Researcher: The target is a thioesterase from Bacteria, and the binder is a nanobody.
Target sequence: MNSSPTTMPFQAYEAVVSDDWIDLNDHLNARYYGDLIYQAHELLSVRLGFDQAYVDATQHSKVVAESHLRYEREIRRGARIGVRSWLLAVDDKRLHFAHELLDLTGGFRAAFAEQLDLHVDLTARRVAPMPVALRDRLAALAETGRVAAGAAALPVGGAVRGVTI
Starting parent sequence: QVQLVETGGGLVQAGGSLRLSCVASGGISSFRNMGWFRQAPGKERDFVAGINLKLGITYYQDSVKGRFTISRDNAKNTVYLQMNSLKPEDTAVYYCKAADGPLTSGYGSYDVWGRGTLVTVSS

Structure prediction before any mutation:
Amino acid sequence: MNSSPTTMPFQAYEAVVSDDWIDLNDHLNARYYGDLIYQAHELLSVRLGFDQAYVDATQHSKVVAESHLRYEREIRRGARIGVRSWLLAVDDKRLHFAHELLDLTGGFRAAFAEQLDLHVDLTARRVAPMPVALRDRLAALAETGRVAAGAAALPVGGAVRGVTI
Amino acid sequence: QVQLVETGGGLVQAGGSLRLSCVASGGISSFRNMGWFRQAPGKERDFVAGINLKLGITYYQDSVKGRFTISRDNAKNTVYLQMNSLKPEDTAVYYCKAADGPLTSGYGSYDVWGRGTLVTVSS
Repeated sequence: MNSSPTTMPFQAYEAVVSDDWIDLNDHLNARYYGDLIYQAHELLSVRLGFDQAYVDATQHSKVVAESHLRYEREIRRGARIGVRSWLLAVDDKRLHFAHELLDLTGGFRAAFAEQLDLHVDLTARRVAPMPVALRDRLAALAETGRVAAGAAALPVGGAVRGVTI
Repeated sequence: QVQLVETGGGLVQAGGSLRLSCVASGGISSFRNMGWFRQAPGKERDFVAGINLKLGITYYQDSVKGRFTISRDNAKNTVYLQMNSLKPEDTAVYYCKAADGPLTSGYGSYDVWGRGTLVTVSS
């Protein structure tokens, strides 16, 4: 999809809150927080190499195993929003992510998520290790992700089963 | 069964514009994403632009950002690609894709492709 090196945090997209997303209290309906974060997760996943070409070549993929979403603040109609994402840890089978949903208009974080993905063999229908070259590249990227997460003082830890470095 | 039909391809001079359309004849309710890929002669099919049909969030290959705009009209089951500032290297067959997951993910997904429309950009 993109030829540029991936940096952490990954800035997946910006958007303006659609009128279609608003609840009776004139705020972003809570059900869309997860959708917005998941869109960023998908875009980062493709950027990391988990795309159609990978599936076609290997019959492997990654799937979500656990997620935890904390709703921190309401987002108002018409706000500009964005999602920042970090790859925090990788071992041969697991990937640990963090995501922030930001209200760019108000200048605050509205939600925080942690997510654990598992690498799977689609043919055998079981967890399987990543190819070593991919795992090593992602582990190096995750090191930069942890540094960036520390600099951002992210509240990472304990929400999902973590990956031990 | 959903079928995707692309229109709007043709011959245009460098610097010109074209607008592609992709109509999903069986509706789009099963899909989360639609978008465009292109294949130049002798090359693999490459992603160009995509849109999340529920959220309206758009995303682009780096080489087309600022020049191409994807948009949708869900009531008409249609996705558009406005291509401006066209270059000879944009010459390709442009394919519409619809998917129930990410446009570039194949696991567990239901994907449909159009037959393509040729865009030729002359120098």
Every structure here is a computed model, and whether a mutation helps, harms or leaves binding alone is likewise a computed judgement, not a measurement.

Researcher: First variant: Y to R at position 110, in CDR3, counting residues straight along the chain. How is binding expected to compare with the parent sequence?

Modeller: It is likely improved, by a plain margin, so R110 is carried forward. The contacts don't say why. Y110 has no steady contact with the target in the model, and neither does R110. The swap trades an aromatic side chain for a positively charged one away from the modelled interface, so any benefit would have to be indirect.

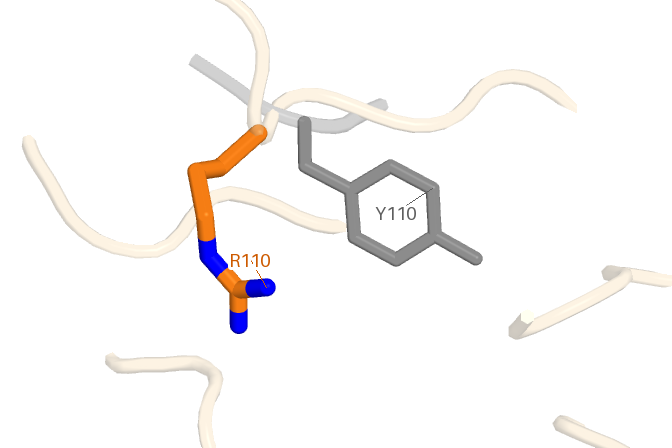
Y to R at position 110, with the old side chain in gray and the new one in orange; no target residue (blue in these views) is close enough to be drawn. Dashes in these pictures mark polar contacts in a single prediction; the text goes by what most predictions agree on, which may be fewer bonds.

Researcher: Next, R to Y at position 32, in CDR1. Does this variant bind the target more tightly than the parent sequence does?

Modeller: No, the prediction is about equally tight binding, and the parent sequence keeps R32. That arginine packs against the target's Y38 and forms a salt bridge with the target's E42. Y32 has no steady contact and no charge to offer E42. Elsewhere, the binder's E44, K54 and Y59 pick up contacts with the target's A53, D35 and Q39 respectively, while I57 loses its contact with Q39. Those small gains may offset the lost salt bridge, which looks useful but not indispensable.

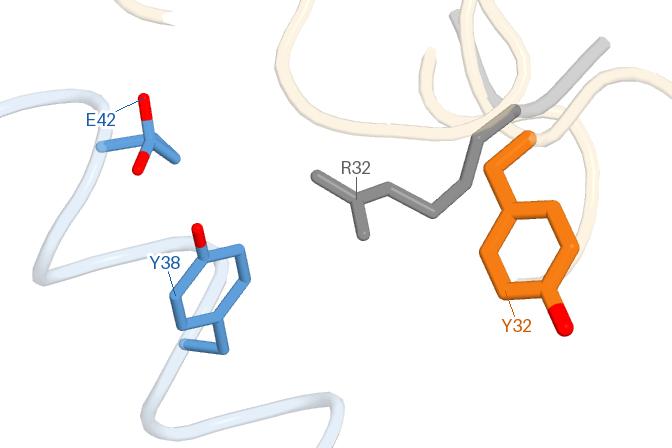
R to Y at position 32, shown with Y38 and E42 of the target.

Researcher: Now two mutations together in CDR2: N to I at position 52 and L to N at position 55. What consequence do they have for binding?

Modeller: Binding is predicted to become much weaker, and the parent sequence stands. In it, N52 hydrogen-bonds to the target's Q39, and L55 packs against the target's W21, Y32, D35 and L36. For the variant, the model settles on no reliable bound arrangement, so there are no new contacts to read. The pair puts a nonpolar side chain where a polar one was bonding, and a polar one where a nonpolar one was packing. That exchange is a plausible cause, but this variant can't divide the blame between the two positions.

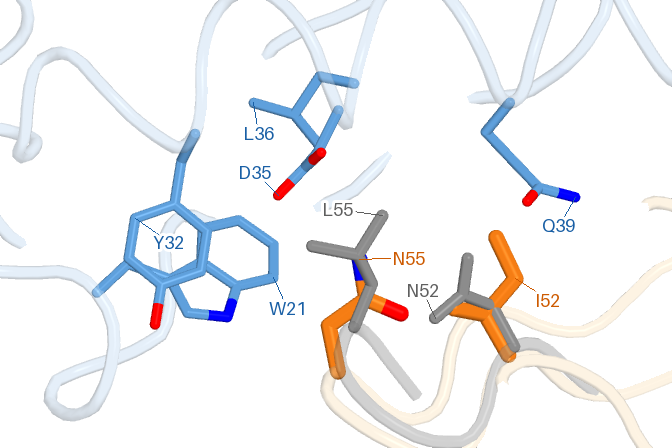
N to I at position 52 and L to N at position 55, laid onto the earlier pose beside W21, Y32, D35, L36 and Q39 of the target.

Researcher: Staying in CDR2, take L to F at position 55 with Y to I at position 59. If this variant were built, would it beat the parent sequence?

Modeller: Probably not; it is predicted to fall short by a plain margin, and neither mutation is kept. The contact picture doesn't explain this. F55 still packs against the target's W21, Y32, D35 and L36, just as L55 does, and I59 still packs against the target's L43, just as Y59 does. There are even apparent gains: R32 forms a salt bridge with the target's D35, K54 hydrogen-bonds to the target's Y32, and P102 touches the target's Y38. A list of contacts can look as good or better while the predicted binding drops.

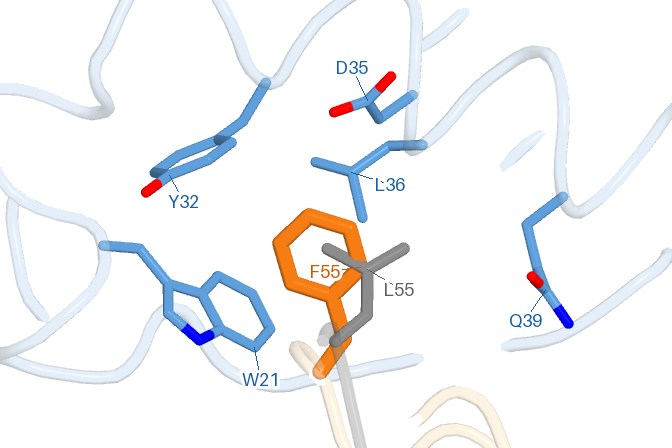
L to F at position 55, shown with W21, Y32, D35, L36 and Q39 of the target.

Researcher: Moving to CDR3: S to E at position 105. Is that likely to strengthen binding?

Modeller: No, it probably weakens it, again by a plain margin, so S105 stays. The serine only grazes the target's F50, D51, Q52, V55 and S61. E105 does much more on paper: a salt bridge with the target's K62, a hydrogen bond to the target's S45, and packing against F50. One possible reason for the loss is that a larger, charged side chain is costly to bury against this partly nonpolar patch, and the new polar contacts don't repay that cost.

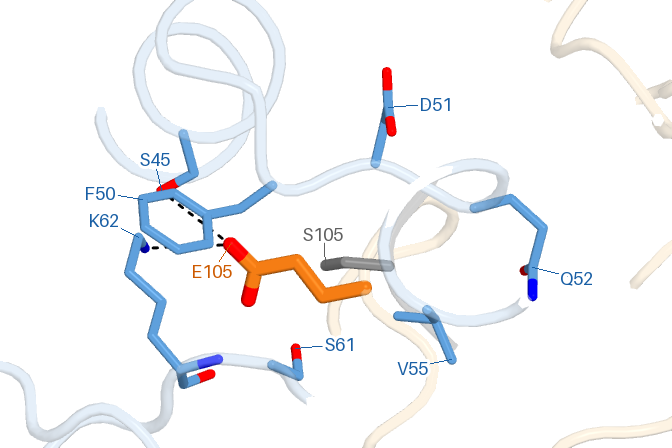
S to E at position 105, shown with S45, F50, D51, Q52, V55, S61 and K62 of the target.

Researcher: One position earlier, T to S at position 104. Would the binder hold the target more firmly?

Modeller: No, about as firmly as before, by prediction, so T104 remains in the parent sequence. Both residues pack against the target's V46, and both keep a hydrogen bond between their own backbone and the backbone of the target's Q52. Serine is simply threonine without a methyl group. With the modelled contacts unchanged, a similar result is unsurprising.

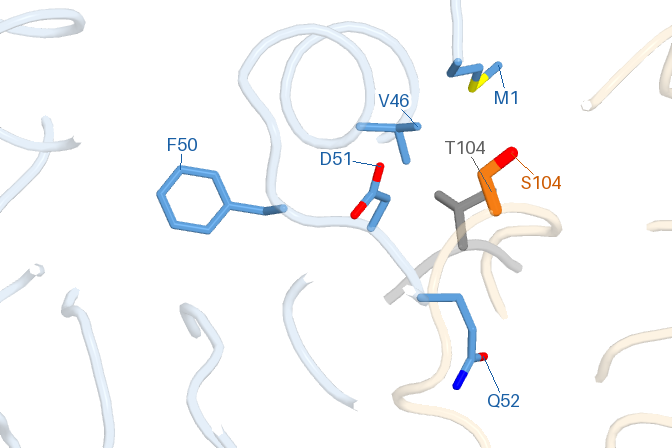
T to S at position 104, shown with M1, V46, F50, D51 and Q52 of the target.

Researcher: Here are three at once: N to D at position 33 in CDR1, plus T to F at position 104 and S to G at position 105 in CDR3. How should this variant compare?

Modeller: Binding is likely improved, by a plain margin, and all three mutations join the parent sequence. F104 keeps the packing against the target's V46 and the backbone bond to Q52. G105 grazes only Q52, and D33 loses the faint contact N33 had with the target's Q39 and E42. The whole pose also shifts: G106 gains a backbone hydrogen bond to Q52, while L55 loses its packing on the target's L36 and K97 loses a hydrogen bond to Q52. The larger nonpolar surface of F104 may help beside V46, but with three mutations and a moved pose, no single one earns the credit.

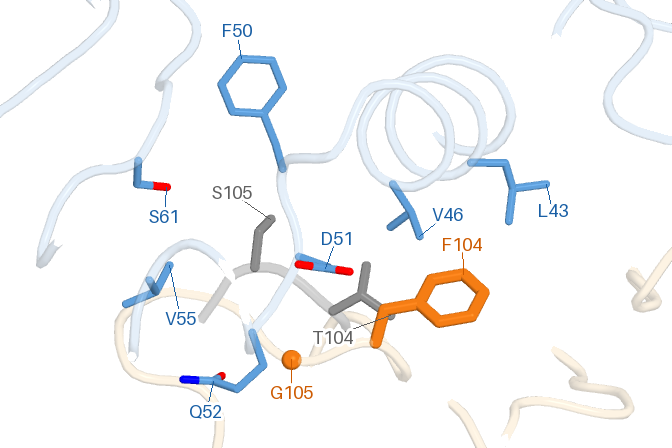
T to F at position 104 and S to G at position 105, shown with L43, V46, F50, D51, Q52, V55 and S61 of the target.

Researcher: From that new parent sequence, I to Y at position 57, in CDR2. Does the variant bind more tightly?

Modeller: No, far less tightly, according to the prediction, and I57 stays. The isoleucine packs against the target's Y13, L36 and Q39. With tyrosine there, the model finds no dependable bound pose. Tyrosine is bigger and carries a polar hydroxyl, so it may not be accommodated where the compact, nonpolar isoleucine was.

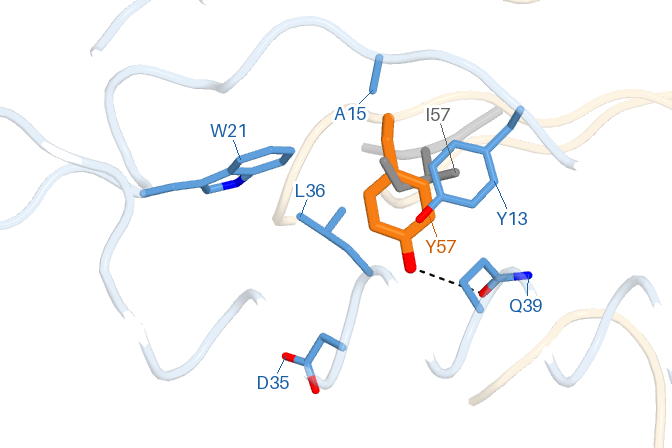
I to Y at position 57, shown with Y13, A15, W21, D35, L36 and Q39 of the target.

Researcher: Back to position 52, this time N to F alone. What does it do to binding?

Modeller: Binding is predicted to become much weaker, so N52 stays. Its hydrogen bond to the target's Q39 is something a phenylalanine side chain cannot make, and the model again offers no trustworthy pose. Here the mutation stands alone, so the large predicted loss belongs to position 52 itself. Losing the polar group is the likeliest reason, though the added bulk could contribute.

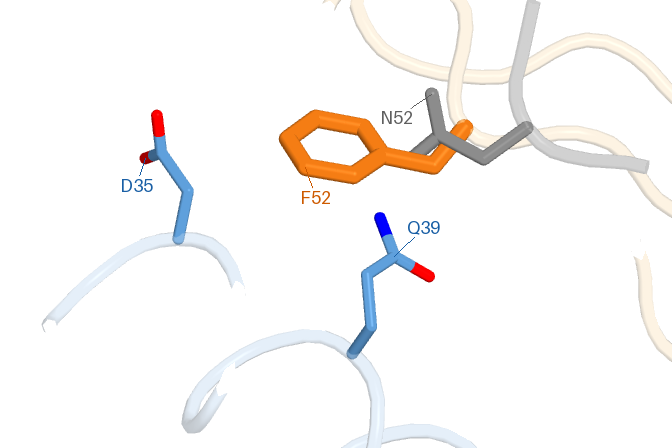
N to F at position 52, shown with D35 and Q39 of the target.

Researcher: And L to H at position 55, also alone. Would it beat the parent sequence?

Modeller: Probably not; it is expected to fall far short, and L55 is retained. In this parent sequence, the leucine packs against the target's W21 and D35. No reliable pose emerges with H55. Histidine is more polar than leucine, which probably suits the nonpolar packing against W21 poorly.

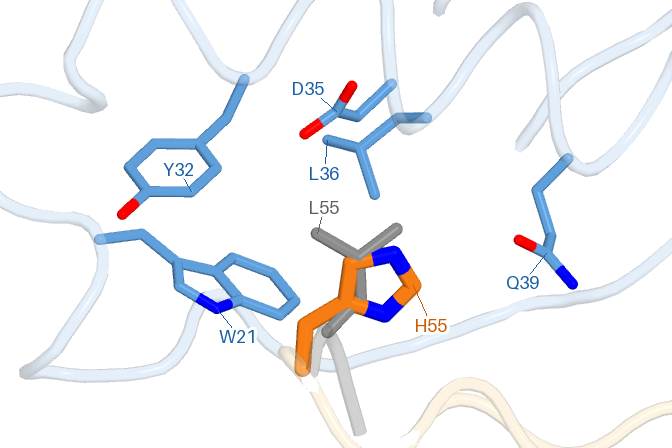
L to H at position 55, shown with W21, Y32, D35, L36 and Q39 of the target.

Researcher: Three CDR2 mutations now: N to G at position 52, I to F at position 57 and Y to M at position 59. Is the combination likely to strengthen binding?

Modeller: No, it probably weakens it severely, and none of the three is kept. The parent sequence has N52 bonded to the target's Q39, I57 packed on Y13, L36 and Q39, and Y59 packed on L43. The variant has no confidently modelled pose to compare. Glycine has no side chain with which to replace the N52 hydrogen bond, a likely contributor. What F57 and M59 add to the damage can't be separated here.

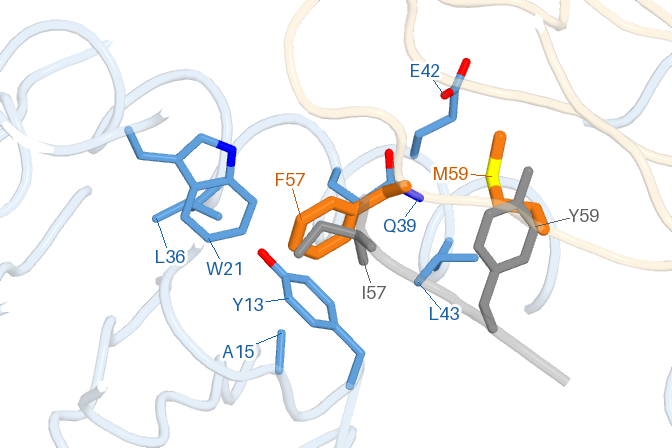
I to F at position 57 and Y to M at position 59, shown with Y13, A15, W21, L36, Q39, E42 and L43 of the target.

Researcher: In CDR3 again, F to L at position 104. Would the binder hold on more firmly?

Modeller: Yes, much more firmly, by prediction, and L104 enters the parent sequence. F104 packs against the target's V46 and shares a backbone bond with Q52. L104 packs against both V46 and the target's M1, but that backbone bond disappears, as does the one from G106 to Q52. So the predicted gain comes despite two fewer hydrogen bonds. A plausible reading is that leucine, nonpolar but smaller than phenylalanine, fits better against M1 and V46.

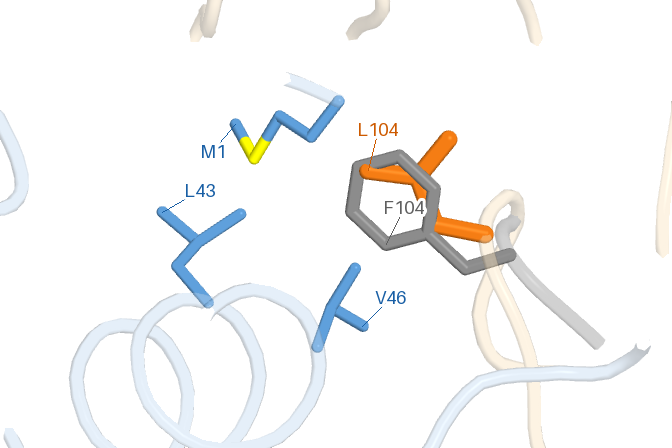
F to L at position 104, shown with M1, L43 and V46 of the target.

Researcher: Next door, G to A at position 105, together with D to S at position 111. How does this pair compare?

Modeller: It is likely improved, by a plain margin, and both mutations are carried forward. A105 grazes the target's F50, D51, Q52 and V55, a little more than G105 did. Position 111 has no steady target contact before or after. Nearby, the side chain of Y107 gains a hydrogen bond to the backbone of the target's K62. Alanine's small nonpolar methyl may suit this patch, but the two mutations were not tested apart.

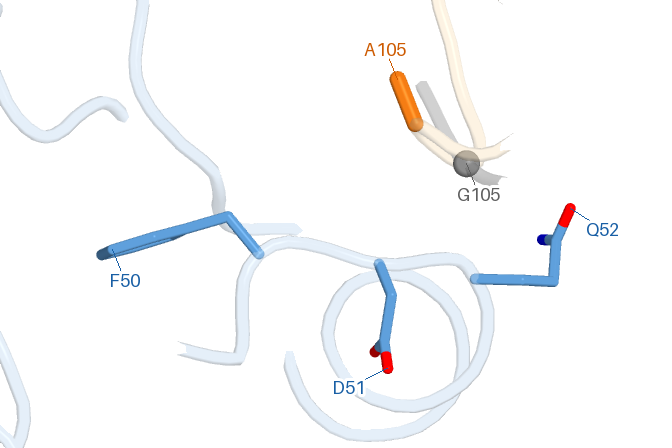
G to A at position 105, shown with F50, D51 and Q52 of the target.

Researcher: Y to F at position 59, in CDR2: does that variant bind more tightly?

Modeller: No, just as tightly, as far as the prediction can tell, so Y59 stays. Both side chains pack against the target's L43. The only difference is tyrosine's hydroxyl, which makes no modelled bond to the target, so its removal probably costs little.

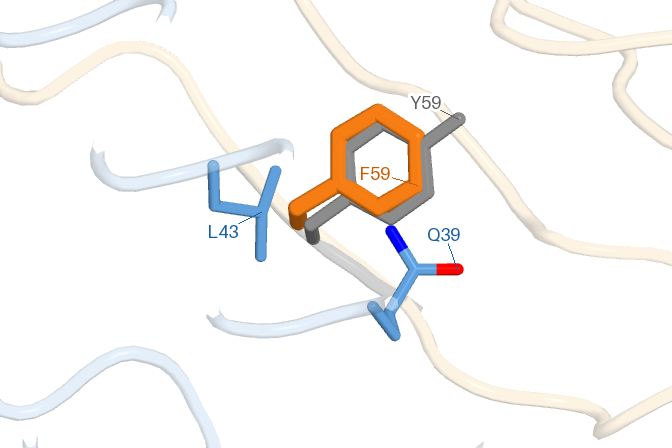
Y to F at position 59, shown with Q39 and L43 of the target.

Researcher: Another triple: R to K at position 32, L to S at position 104 and A to S at position 105. What is the consequence?

Modeller: Binding is predicted to become much weaker, and all three are dropped. K32 keeps the positive charge, yet the salt bridge with the target's E42 is gone from the model. S104 recovers the backbone bond to Q52 but gives up L104's packing on V46. S105 still only grazes the target, and N52 gains some packing on Q39. Losing nonpolar contact at position 104 is a reasonable suspect, though the three mutations can't be untangled.

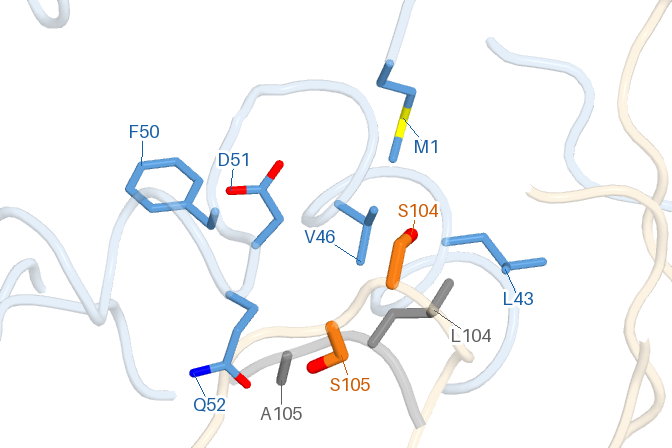
L to S at position 104 and A to S at position 105, shown with M1, L43, V46, F50, D51 and Q52 of the target.

Researcher: Then L to H at position 55, Y to V at position 59 and G to N at position 106. Would this variant beat the parent sequence?

Modeller: Probably not; it is expected to fall far short, and the parent sequence is unchanged. L55 packs on the target's W21, D35 and L36, Y59 packs on L43, and G106 grazes D51, Q52 and V55. The variant yields no dependable pose. H55 alone was already predicted to be very damaging, so it may account for much of this; V59 and N106 remain unresolved.

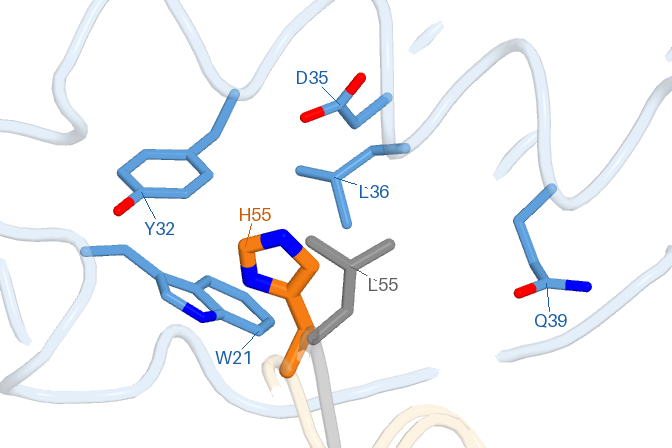
L to H at position 55, laid onto the earlier pose beside W21, Y32, D35, L36 and Q39 of the target.

Researcher: Finally, N to D at position 52. Is it likely to strengthen binding?

Modeller: No, it probably weakens it greatly, so N52 stays. D52 only brushes the target's Q39, and the hydrogen bond is missing, while K54 gains packing on the target's Y32. Aspartate is close to asparagine in size but is negatively charged, so the neutral amide appears to matter here.

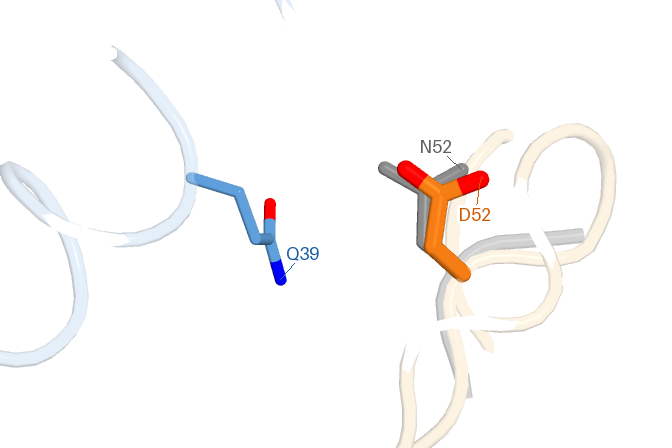
N to D at position 52, shown with Q39 of the target.

Researcher: Which sequence ends up best?

Modeller: The one reached with A105 and S111, predicted to bind far better than the starting design. Relative to that start, it carries D33, L104, A105, R110 and S111.
Best sequence: QVQLVETGGGLVQAGGSLRLSCVASGGISSFRDMGWFRQAPGKERDFVAGINLKLGITYYQDSVKGRFTISRDNAKNTVYLQMNSLKPEDTAVYYCKAADGPLLAGYGSRSVWGRGTLVTVSS

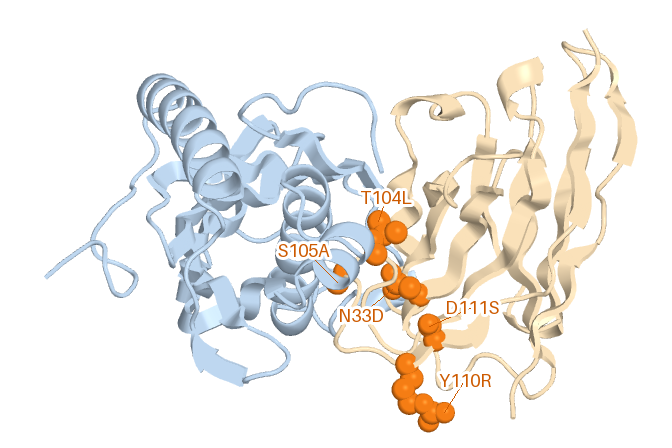
The whole complex, with the target in pale blue, the binder in pale orange and the side chains that differ from the start as orange spheres.

Researcher: So what does this target want from a binder?

Modeller: The predictions favor a CDR2 that is mostly left alone. Position 52 wants asparagine, bonded to the target's Q39: F and D each fail badly alone, and I and G appear only in failing combinations. Position 55 wants leucine against W21, D35 and L36; histidine is very damaging, and phenylalanine came only in a weaker pair. Position 57 wants isoleucine against Y13, L36 and Q39, with tyrosine to be avoided. Position 59 accepts Y or F against L43; I, M and V were never tested alone.

In CDR3, position 104 favors leucine beside V46. Position 105 favors something small, with alanine in the best sequence and glutamate best avoided. Y107 packs on S61, V63 and L122 and bonds to K62's backbone, so it seems worth keeping, though no variant tests it.

R32 offers a salt bridge to E42, but Y32 is predicted to do about as well. And R110 is a reminder that a mutation can help in the predictions without touching the target, for reasons the contacts don't reveal.